# A nanobody at the tyrosine loop of a DUF4911 protein

A tyrosine in a loop just past a helix is the landmark of this site on a DUF4911 domain-containing protein from Nitrospinota. Beside it lie two helical stretches with largely nonpolar side chains, bordered by glutamates. All structures and binding outcomes described here came from computation, and none was measured.

Target sequence: MTTAPTETVQLRYEVETKDIAYIVSIFECYENFAIVRTIDRSRGWIELITAPHFVEETITMMKALASEISLRRIEDSES

Starting nanobody: QVQLQQSGGGLVQAGGSLRLSCAASGRTLRFMPIGWFRQAPGKEREFVGGIIAFLGSITYADSVRGRFTISRDDAKATVYLQMNSLKPEDTAVYYCATSRRIEISPNEEDYAIWGQGTQVTVSS

In silico complex, binder last:
């Protein structure tokens, strides 16, 4: 018996620690879009957890945020 | 945390134009879907149009398509509703609102934060 998987995609970013709350506040405005989880607060590493069909929208939002805050995507070769 | 402040509106003759503004406190407006609604006296509130700025998505209700245009100014955290070729039937209180969904919804129940409303009156 195969349990239907709850597919999620994790997009990882390095940000400045002071900006984590701001990023959280943006995604918290939405229901069922993406969740922000802190991987390593001292390094400013976060992940955005979203559904496969929201990956492009999540990336687009992070690109728009990059005009306001310093951030970069990490782990760009394997998922 | 986000508050929407509306401005613009007033009295205009048919065929005229008005521009409504919807400004947010804070800087999250460009990351939030914004919908415009209107309510004429004695009628239900109806969808006019909406925008998701960071996705470049804009939608209009059929009744206003071609006459109304939604735009934004990110520096001012403001969304505009430009209303041209106004008709007496456009007379209503106009509202802007934000949705909690990553979509432009025509259903007012999907919107959580509402502006205070702006009266538009179009005379014959």
């Amino acid at each position: 018996m195969t349990t239907a998987p709850t597919e999620t995609v994790q997009l990882r970013y390095e940000v400045e620690t002071k900006d984590i709350a701001y990023i959280v506040s943006i995604f918290e405005c939405y229901e069922n879009f993406a969740i922000v989880r802190t991987i390593d607060r001292s390094r400013g590493w976060i992940e955005l957890i979203t559904a496969p069909h929201f990956v492009e929208e999540t990336i687009t939002m992070m690109k728009a945020l990059a005009s306001e805050i310093s951030l970069r995507r990490i782990e760009d070769s394997e998922s | 945390q986000v508050q929407l402040q509306q401005s613009g509106g007033g009295l205009v003759q048919a065929g005229g134009s008005l521009r409504l503004s919807c400004a947010a406190s804070g800087r999250t407006l460009r990351f939030m879907p914004i919908g415009w609604f209107r309510q004429a006296p004695g009628k239900e509130r109806e969808f006019v149009g909406g925008i998701i700025a960071f996705l470049g998505s804009i939608t209009y209700a059929d009744s206003v398509r071609g006459r109304f245009t939604i735009s934004r100014d990110d520096a001012k955290a403001t969304v505009y509703l430009q209303m041209n070729s106004l008709k007496p039937e456009d007379t209503a209180v106009y509202y802007c609102a934000t949705s909690r969904r990553i979509e432009i919804s025509p259903n007012e129940e999907d919107y959580a934060i509402w502006g205070q409303g702006t009266q538009v009156t179009v005379s014959s």

Residues are numbered sequentially along each chain, without an antibody numbering scheme.

In the starting model, the binder's Pro33 and Ile102 rested against that landmark, target Tyr30. The binder's Phe31, in CDR1, lay against both helices, and its neighbor Arg30 paired with target Glu68. CDR2 brought Phe54 and Leu55 to the helix bearing target Thr60, while Arg100 of CDR3 met target Glu31.

Every replacement was made in the nanobody. Each variant was built on the running best and compared with it, and its changes were kept only if it ranked higher.

## The CDR loops against the helices

Leucine in place of Thr28, with arginine in place of Leu55, was predicted to weaken binding greatly. Thr28 had only grazed target Tyr22 and Ile26, whereas Leu55 had rested on target Glu57 and Thr60. The variant could not be placed reliably on the target, so there was no sign that arginine paired with the nearby glutamate, and neither replacement could be blamed alone.

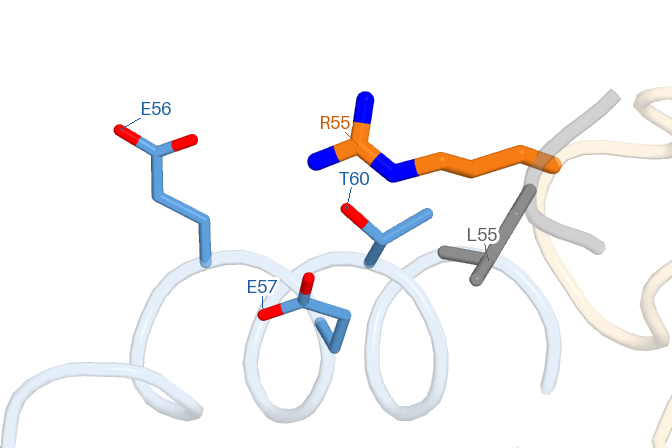
Arginine in place of Leu55, overlaid on the earlier pose near target Glu56, Glu57 and Thr60, with the old side chain gray, the new one orange and target residues blue. Dashes in these pictures mark polar contacts in a single prediction; the discussion ignores those that don't recur across predictions.

Isoleucine in place of Met32 made the modelled interaction stronger, and this variant became the running best. Both side chains lay against target Cys29, so the contacts did not explain the gain. A branched, less flexible side chain may have offered the same nonpolar contact at a smaller cost in lost motion.

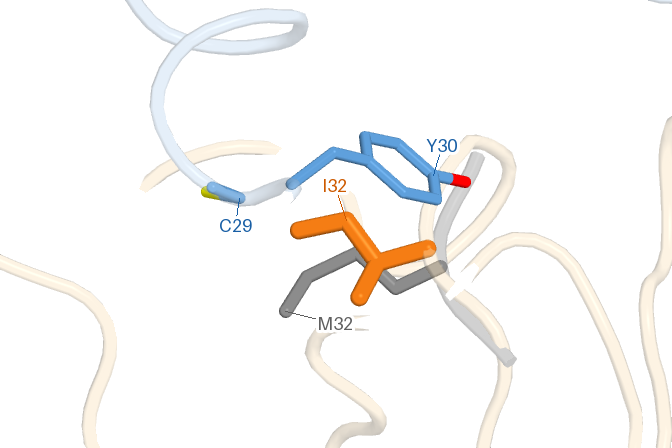
Isoleucine in place of Met32, beside target Cys29 and Tyr30.

With isoleucine in place of both Arg30 and Phe31, the design ranked far lower and had no dependable bound arrangement. Arg30 had made a salt bridge to target Glu68 and hydrogen bonds to Ser67 and the backbone of Ala64. Phe31 had touched target Ile26, Met61, Ala64, Leu65 and Glu68. Isoleucine has neither the charge of one nor the broad ring of the other, and either loss could have mattered.

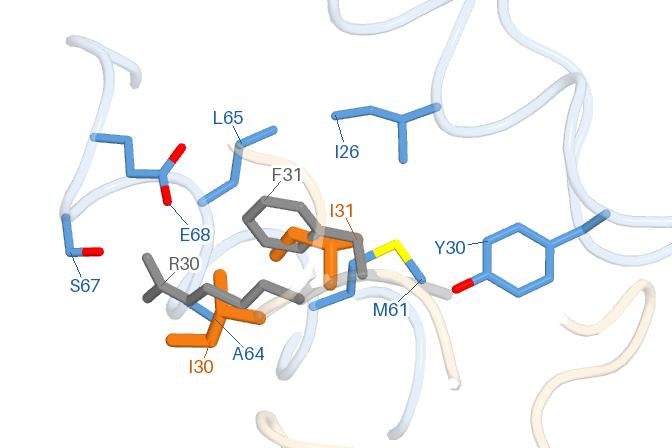
Isoleucine in place of Arg30 and Phe31, near target Ile26, Met61, Ala64, Leu65, Ser67 and Glu68.

The predicted effect of isoleucine in place of Phe54 and methionine in place of Ile102 was strongly negative. The binder's Phe54 had covered target Thr60 and Met61, while Ile102 had nestled among the target's Tyr30, Phe33, Phe54 and Glu57. No convincing complex emerged. Both new side chains were hydrophobic, which suggests that shape also counted in at least one of these places.

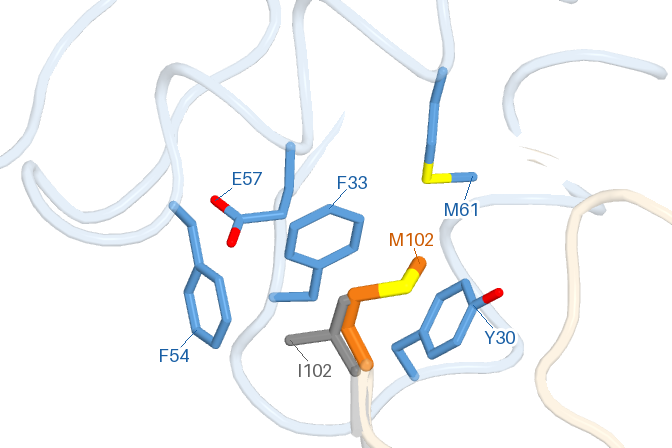
Methionine in place of Ile102, among the target's Tyr30, Phe33, Phe54, Glu57 and Met61.

## The target loop and its flanking helices

Phenylalanine in place of Arg101 left predicted binding about the same, and the arginine stayed. It had only brushed target Tyr30 and Glu31, whereas the ring settled against Glu31. An added contact with this polar edge apparently offered little.

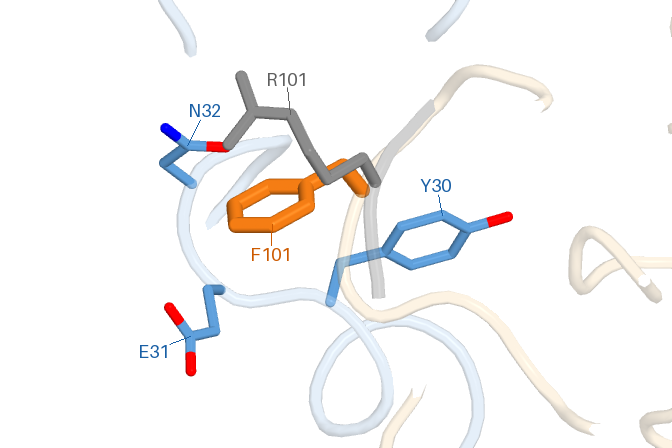
Phenylalanine in place of Arg101, beside target Tyr30, Glu31 and Asn32.

Tyrosine in place of both Arg27 and Phe31 was predicted to strengthen binding, and both were carried into the running best. Arg27 had touched target Tyr22 and hydrogen-bonded to Ser25. Tyr27 gave up that bond but lay across target Tyr22, Ile26 and Cys29, a largely nonpolar patch suited to a ring.

The binder's Tyr31 kept the contacts of phenylalanine, including a backbone hydrogen bond to target Tyr30, while Arg30 lost its bond to target Ser67. Wider coverage from position 27 was a plausible source of the gain, but the replacements were not tested separately.

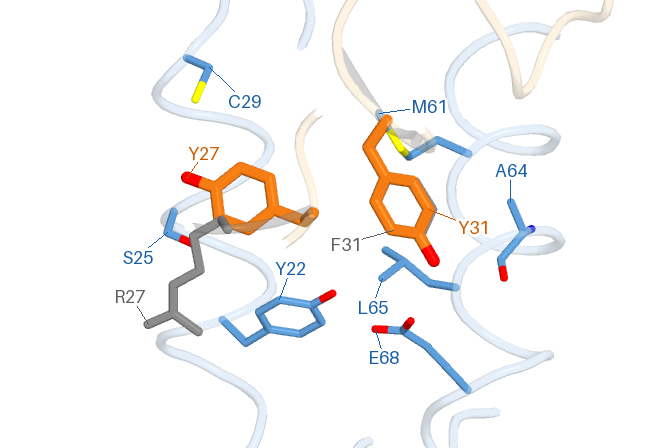
Tyrosine in place of Arg27 and Phe31, with target Tyr22, Ser25, Cys29, Met61, Ala64, Leu65 and Glu68.

Glutamine in place of Phe54 left the nanobody much less likely to bind, by the model, with no trustworthy pose. This lone replacement isolated the binder's ring over target Thr60 and Met61. A flexible polar amide was probably a poor cover for their methyl groups and sulfur.

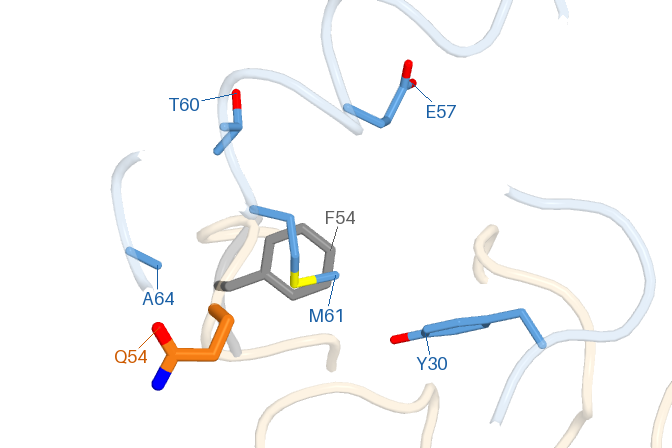
Glutamine in place of the binder's Phe54, near target Glu57, Thr60, Met61 and Ala64.

Tyrosine in place of Phe54, together with asparagine in place of Arg100, ranked far lower. The tyrosine still covered target Thr60 and Met61 and also reached Ala64. Asn100 kept the packing and backbone hydrogen bond with target Glu31, but lost the salt bridge that arginine made in the running best.

Elsewhere, the binder's Tyr27 lost touch with target Tyr22 and Ile26, and Arg30 traded its salt bridge to target Glu68 for a hydrogen bond to Ser67. The missing charge, the added hydroxyl or both may have unsettled the interface.

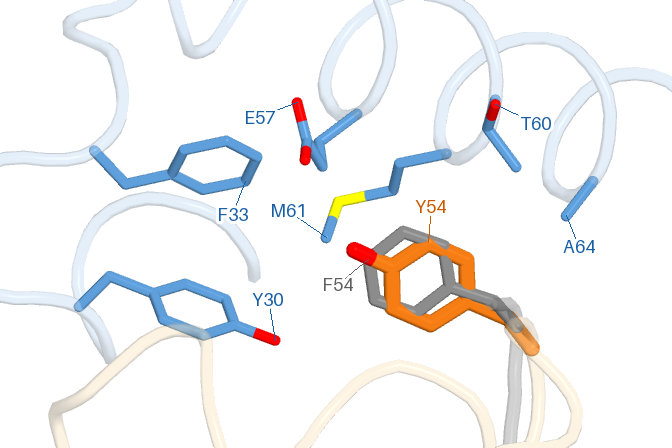
Tyrosine in place of the binder's Phe54, near target Phe33, Thr60, Met61 and Ala64.

## The groove between the helices and its rim

Glutamate in place of Arg30 made no appreciable difference to the modelled interaction and was not kept. The salt bridge to target Glu68 vanished, leaving only a glancing contact with Ala64. Since even a charge reversal was tolerated, that bridge probably contributed little, as often happens where water competes for charged groups.

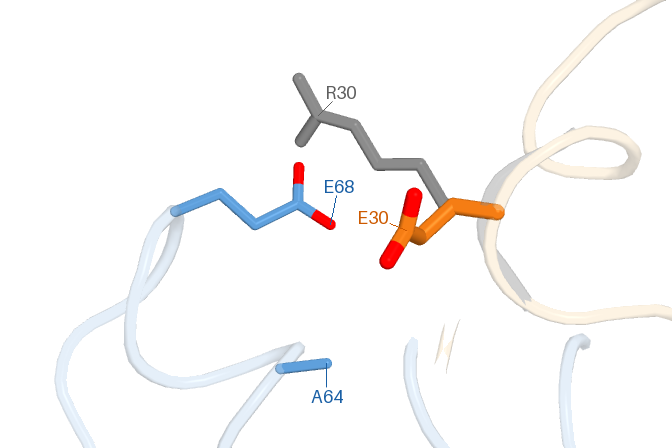
Glutamate in place of Arg30, near target Ala64 and Glu68.

Predicted binding weakened sharply with glutamine in place of Tyr27 and methionine in place of Tyr31. Gln27 stayed on target Tyr22 and hydrogen-bonded to the side chain and backbone of Ser25, but left Ile26 and Cys29. Met31 kept the nonpolar partners of tyrosine without reaching target Glu68.

The binder's Ile32 also lost a contact it had made with target Tyr30, while Arg30 regained hydrogen bonds to target Ala64 and Ser67. The extra polar bonds apparently could not make up for reduced packing.

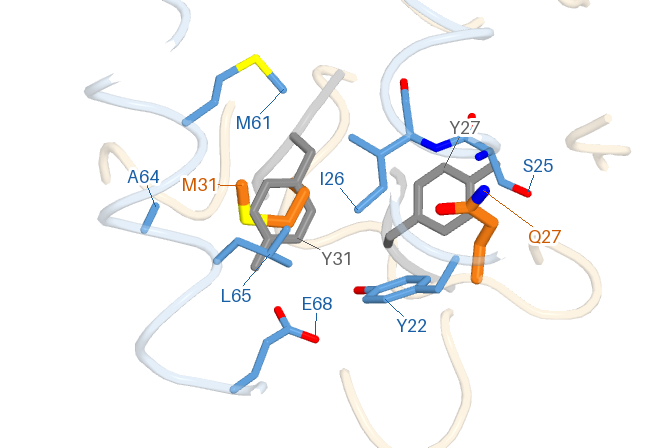
Glutamine in place of Tyr27 and methionine in place of Tyr31, near target Tyr22, Ser25, Ile26, Met61, Leu65 and Glu68.

Isoleucine in place of Arg30 and leucine in place of Tyr31 had a large negative predicted effect. Ile30 found no lasting partner, and Leu31 fell short of target Met61 and Glu68. The binder's Thr28 now touched that glutamate, but Ile32 left target Tyr30, and Arg100 lost its packing and salt bridge with target Glu31. Given the earlier tolerance at binder position 30, the missing ring was the likelier cause, though this was not isolated.

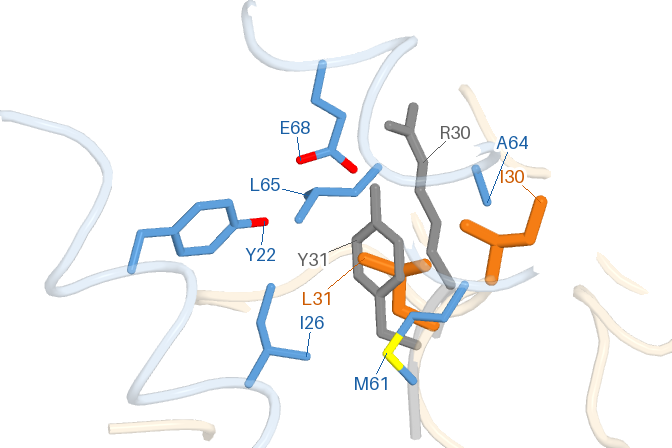
Isoleucine in place of Arg30 and leucine in place of Tyr31, near target Ile26, Met61, Ala64, Leu65 and Glu68.

A variant with aspartate in place of Tyr27 and glycine in place of Phe54 ranked much lower, and its position on the target was uncertain. It lacked the ring over target Tyr22, Ile26 and Cys29, as well as the ring over Thr60 and Met61. A short charged group and a bare backbone were unlikely to cover those surfaces.

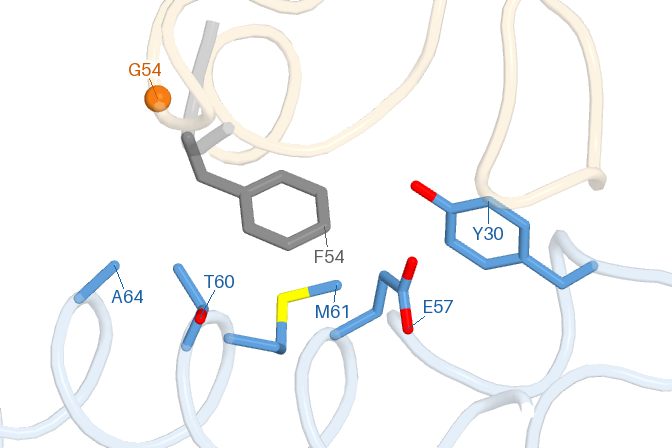
Glycine in place of the binder's Phe54, overlaid on the earlier pose near target Thr60, Met61 and Ala64.

The modelled interaction became far weaker with valine in place of Tyr31 and isoleucine in place of Arg101. Val31 retained target Ile26, Met61 and Leu65 but missed Ala64 and Glu68. Ile101, like arginine, only skimmed target Tyr30.

The binder's Leu55 and Ile102 also slipped from target Thr60 and Glu57, respectively, although Arg30 regained its bond to target Ser67. Because position 101 had tolerated phenylalanine, an underfilled groove at position 31 seemed the better explanation.

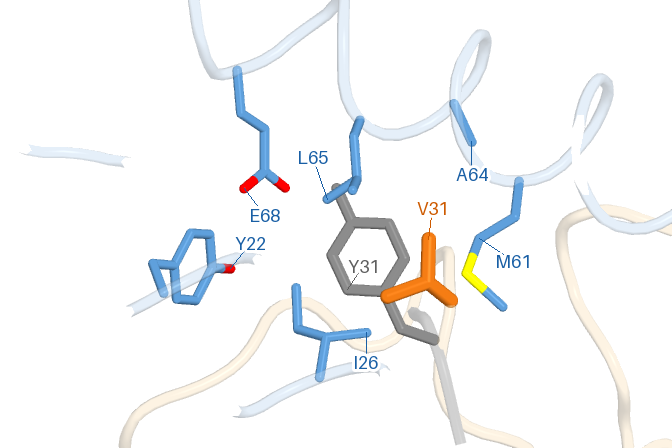
Valine in place of Tyr31, among target Ile26, Met61, Ala64, Leu65 and Glu68.

Aspartate in place of Tyr31 and serine in place of Ile32 made binding far less likely, by the model, and yielded no credible complex. Aspartate would have brought a negative charge among target Ile26, Met61 and Leu65, close to the like-charged Glu68. Serine offered little to replace isoleucine's packing on target Cys29 and Tyr30. Either mismatch could have contributed.

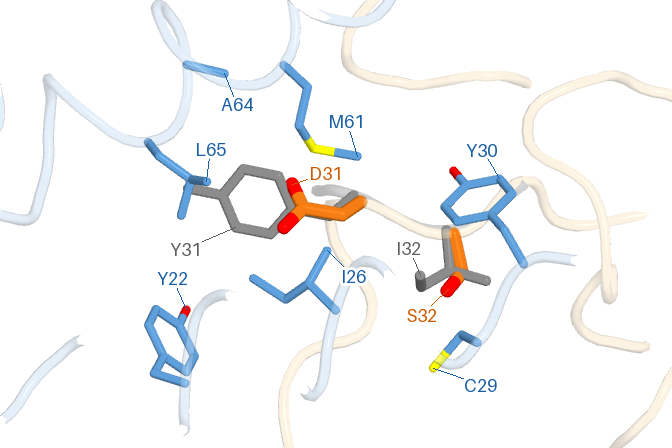
Aspartate in place of Tyr31 and serine in place of Ile32, overlaid on the earlier pose near target Ile26, Cys29, Tyr30, Met61 and Leu65.

## The loop glutamate and the neighboring helix

Leucine in place of Arg100 was predicted to weaken binding severely. Leucine preserved both the backbone hydrogen bond and the packing with target Glu31, but could not form the salt bridge. The binder's Ile32 also lost target Tyr30, while Arg30 gained a bond to target Ser67. As the only replacement, it suggested that this charge pair mattered far more than the one at target Glu68.

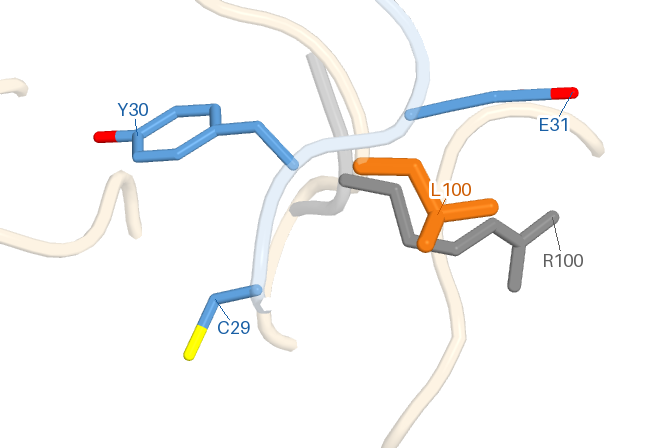
Leucine in place of Arg100, beside target Cys29, Tyr30 and Glu31.

Tryptophan in place of Arg100 ranked far lower, and the model found no reliable way to seat it. Like leucine, it had no positive charge for target Glu31, and its rigid bulk may also have disturbed the backbone pairing.

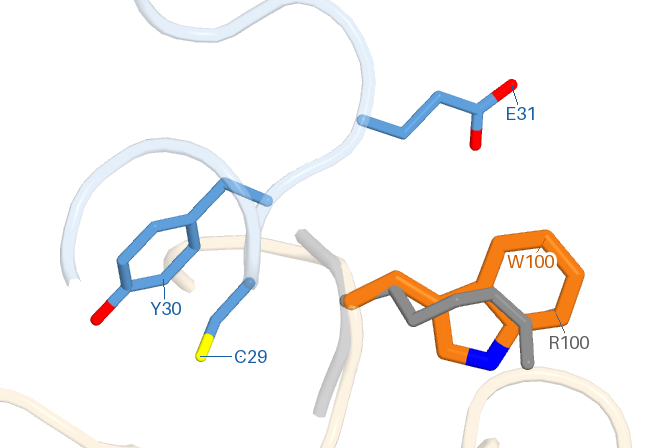
Tryptophan in place of Arg100, beside target Cys29, Tyr30 and Glu31.

With tryptophan in place of Tyr27 and leucine in place of Ile104, the modelled interaction grew stronger, and both joined the running best. Trp27 kept target Tyr22, Ile26 and Cys29 and extended over Ser25. Neither side chain at binder position 104 made persistent contact with the target. The larger ring was the more evident explanation, although an indirect effect of Leu104 on CDR3 could not be excluded.

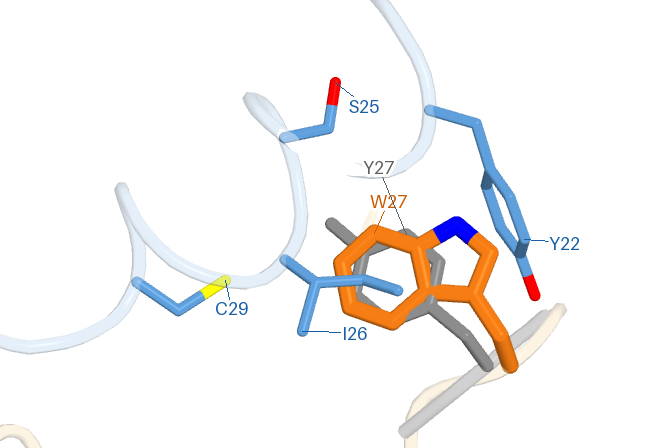
Tryptophan in place of Tyr27, against target Tyr22, Ser25, Ile26 and Cys29.

Histidine in place of Arg30 and phenylalanine in place of Arg100 had a strongly negative predicted effect. His30 lost the bridge to target Glu68 and only grazed Ala64. Phe100 kept the packing and backbone bond with target Glu31, again without a salt bridge. The earlier single replacements pointed to position 100 as the probable cause.

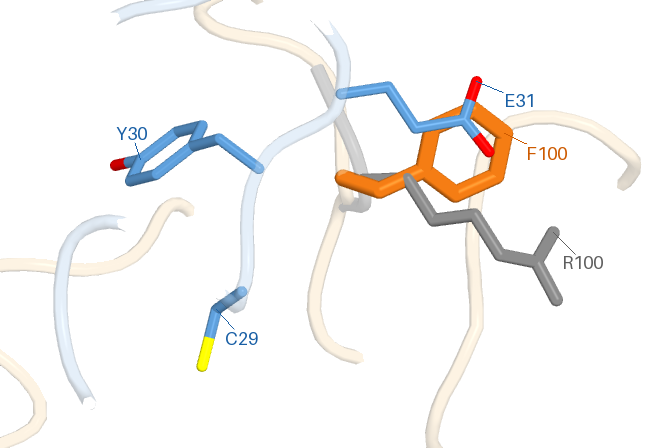
Phenylalanine in place of Arg100, beside target Cys29, Tyr30 and Glu31.

## What the site asks of a binder

The best design carried Trp27, Tyr31, Ile32 and Leu104. It ranked far above the start, with a confidently predicted interface in which Tyr31 also hydrogen-bonded to target Glu68.

Final nanobody: QVQLQQSGGGLVQAGGSLRLSCAASGWTLRYIPIGWFRQAPGKEREFVGGIIAFLGSITYADSVRGRFTISRDDAKATVYLQMNSLKPEDTAVYYCATSRRIELSPNEEDYAIWGQGTQVTVSS

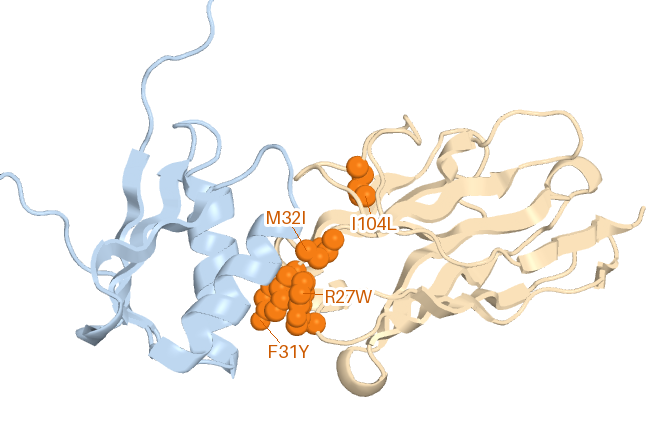
The final complex, with the target pale blue, the binder pale orange and the side chains that differ from the start as orange spheres.

The predictions favored aromatic coverage of the target's helices: a large ring at binder position 27 over target Tyr22, Ser25, Ile26 and Cys29, tyrosine or phenylalanine at binder position 31 between the helices, and phenylalanine at binder position 54 over target Thr60 and Met61. Around target Tyr30, they preferred isoleucine to methionine at binder position 32. The binder's Pro33, Leu55 and Ile102 completed the nonpolar surface, though none was tested alone.

Among the charges, the predictions favored keeping the binder's Arg100 opposite target Glu31, while binder positions 30 and 101 each tolerated a very different side chain. They argued against removing the charge at position 100, against trading the rings for smaller or polar non-aromatic side chains, and against counting on extra hydrogen bonds at the rim to replace lost packing.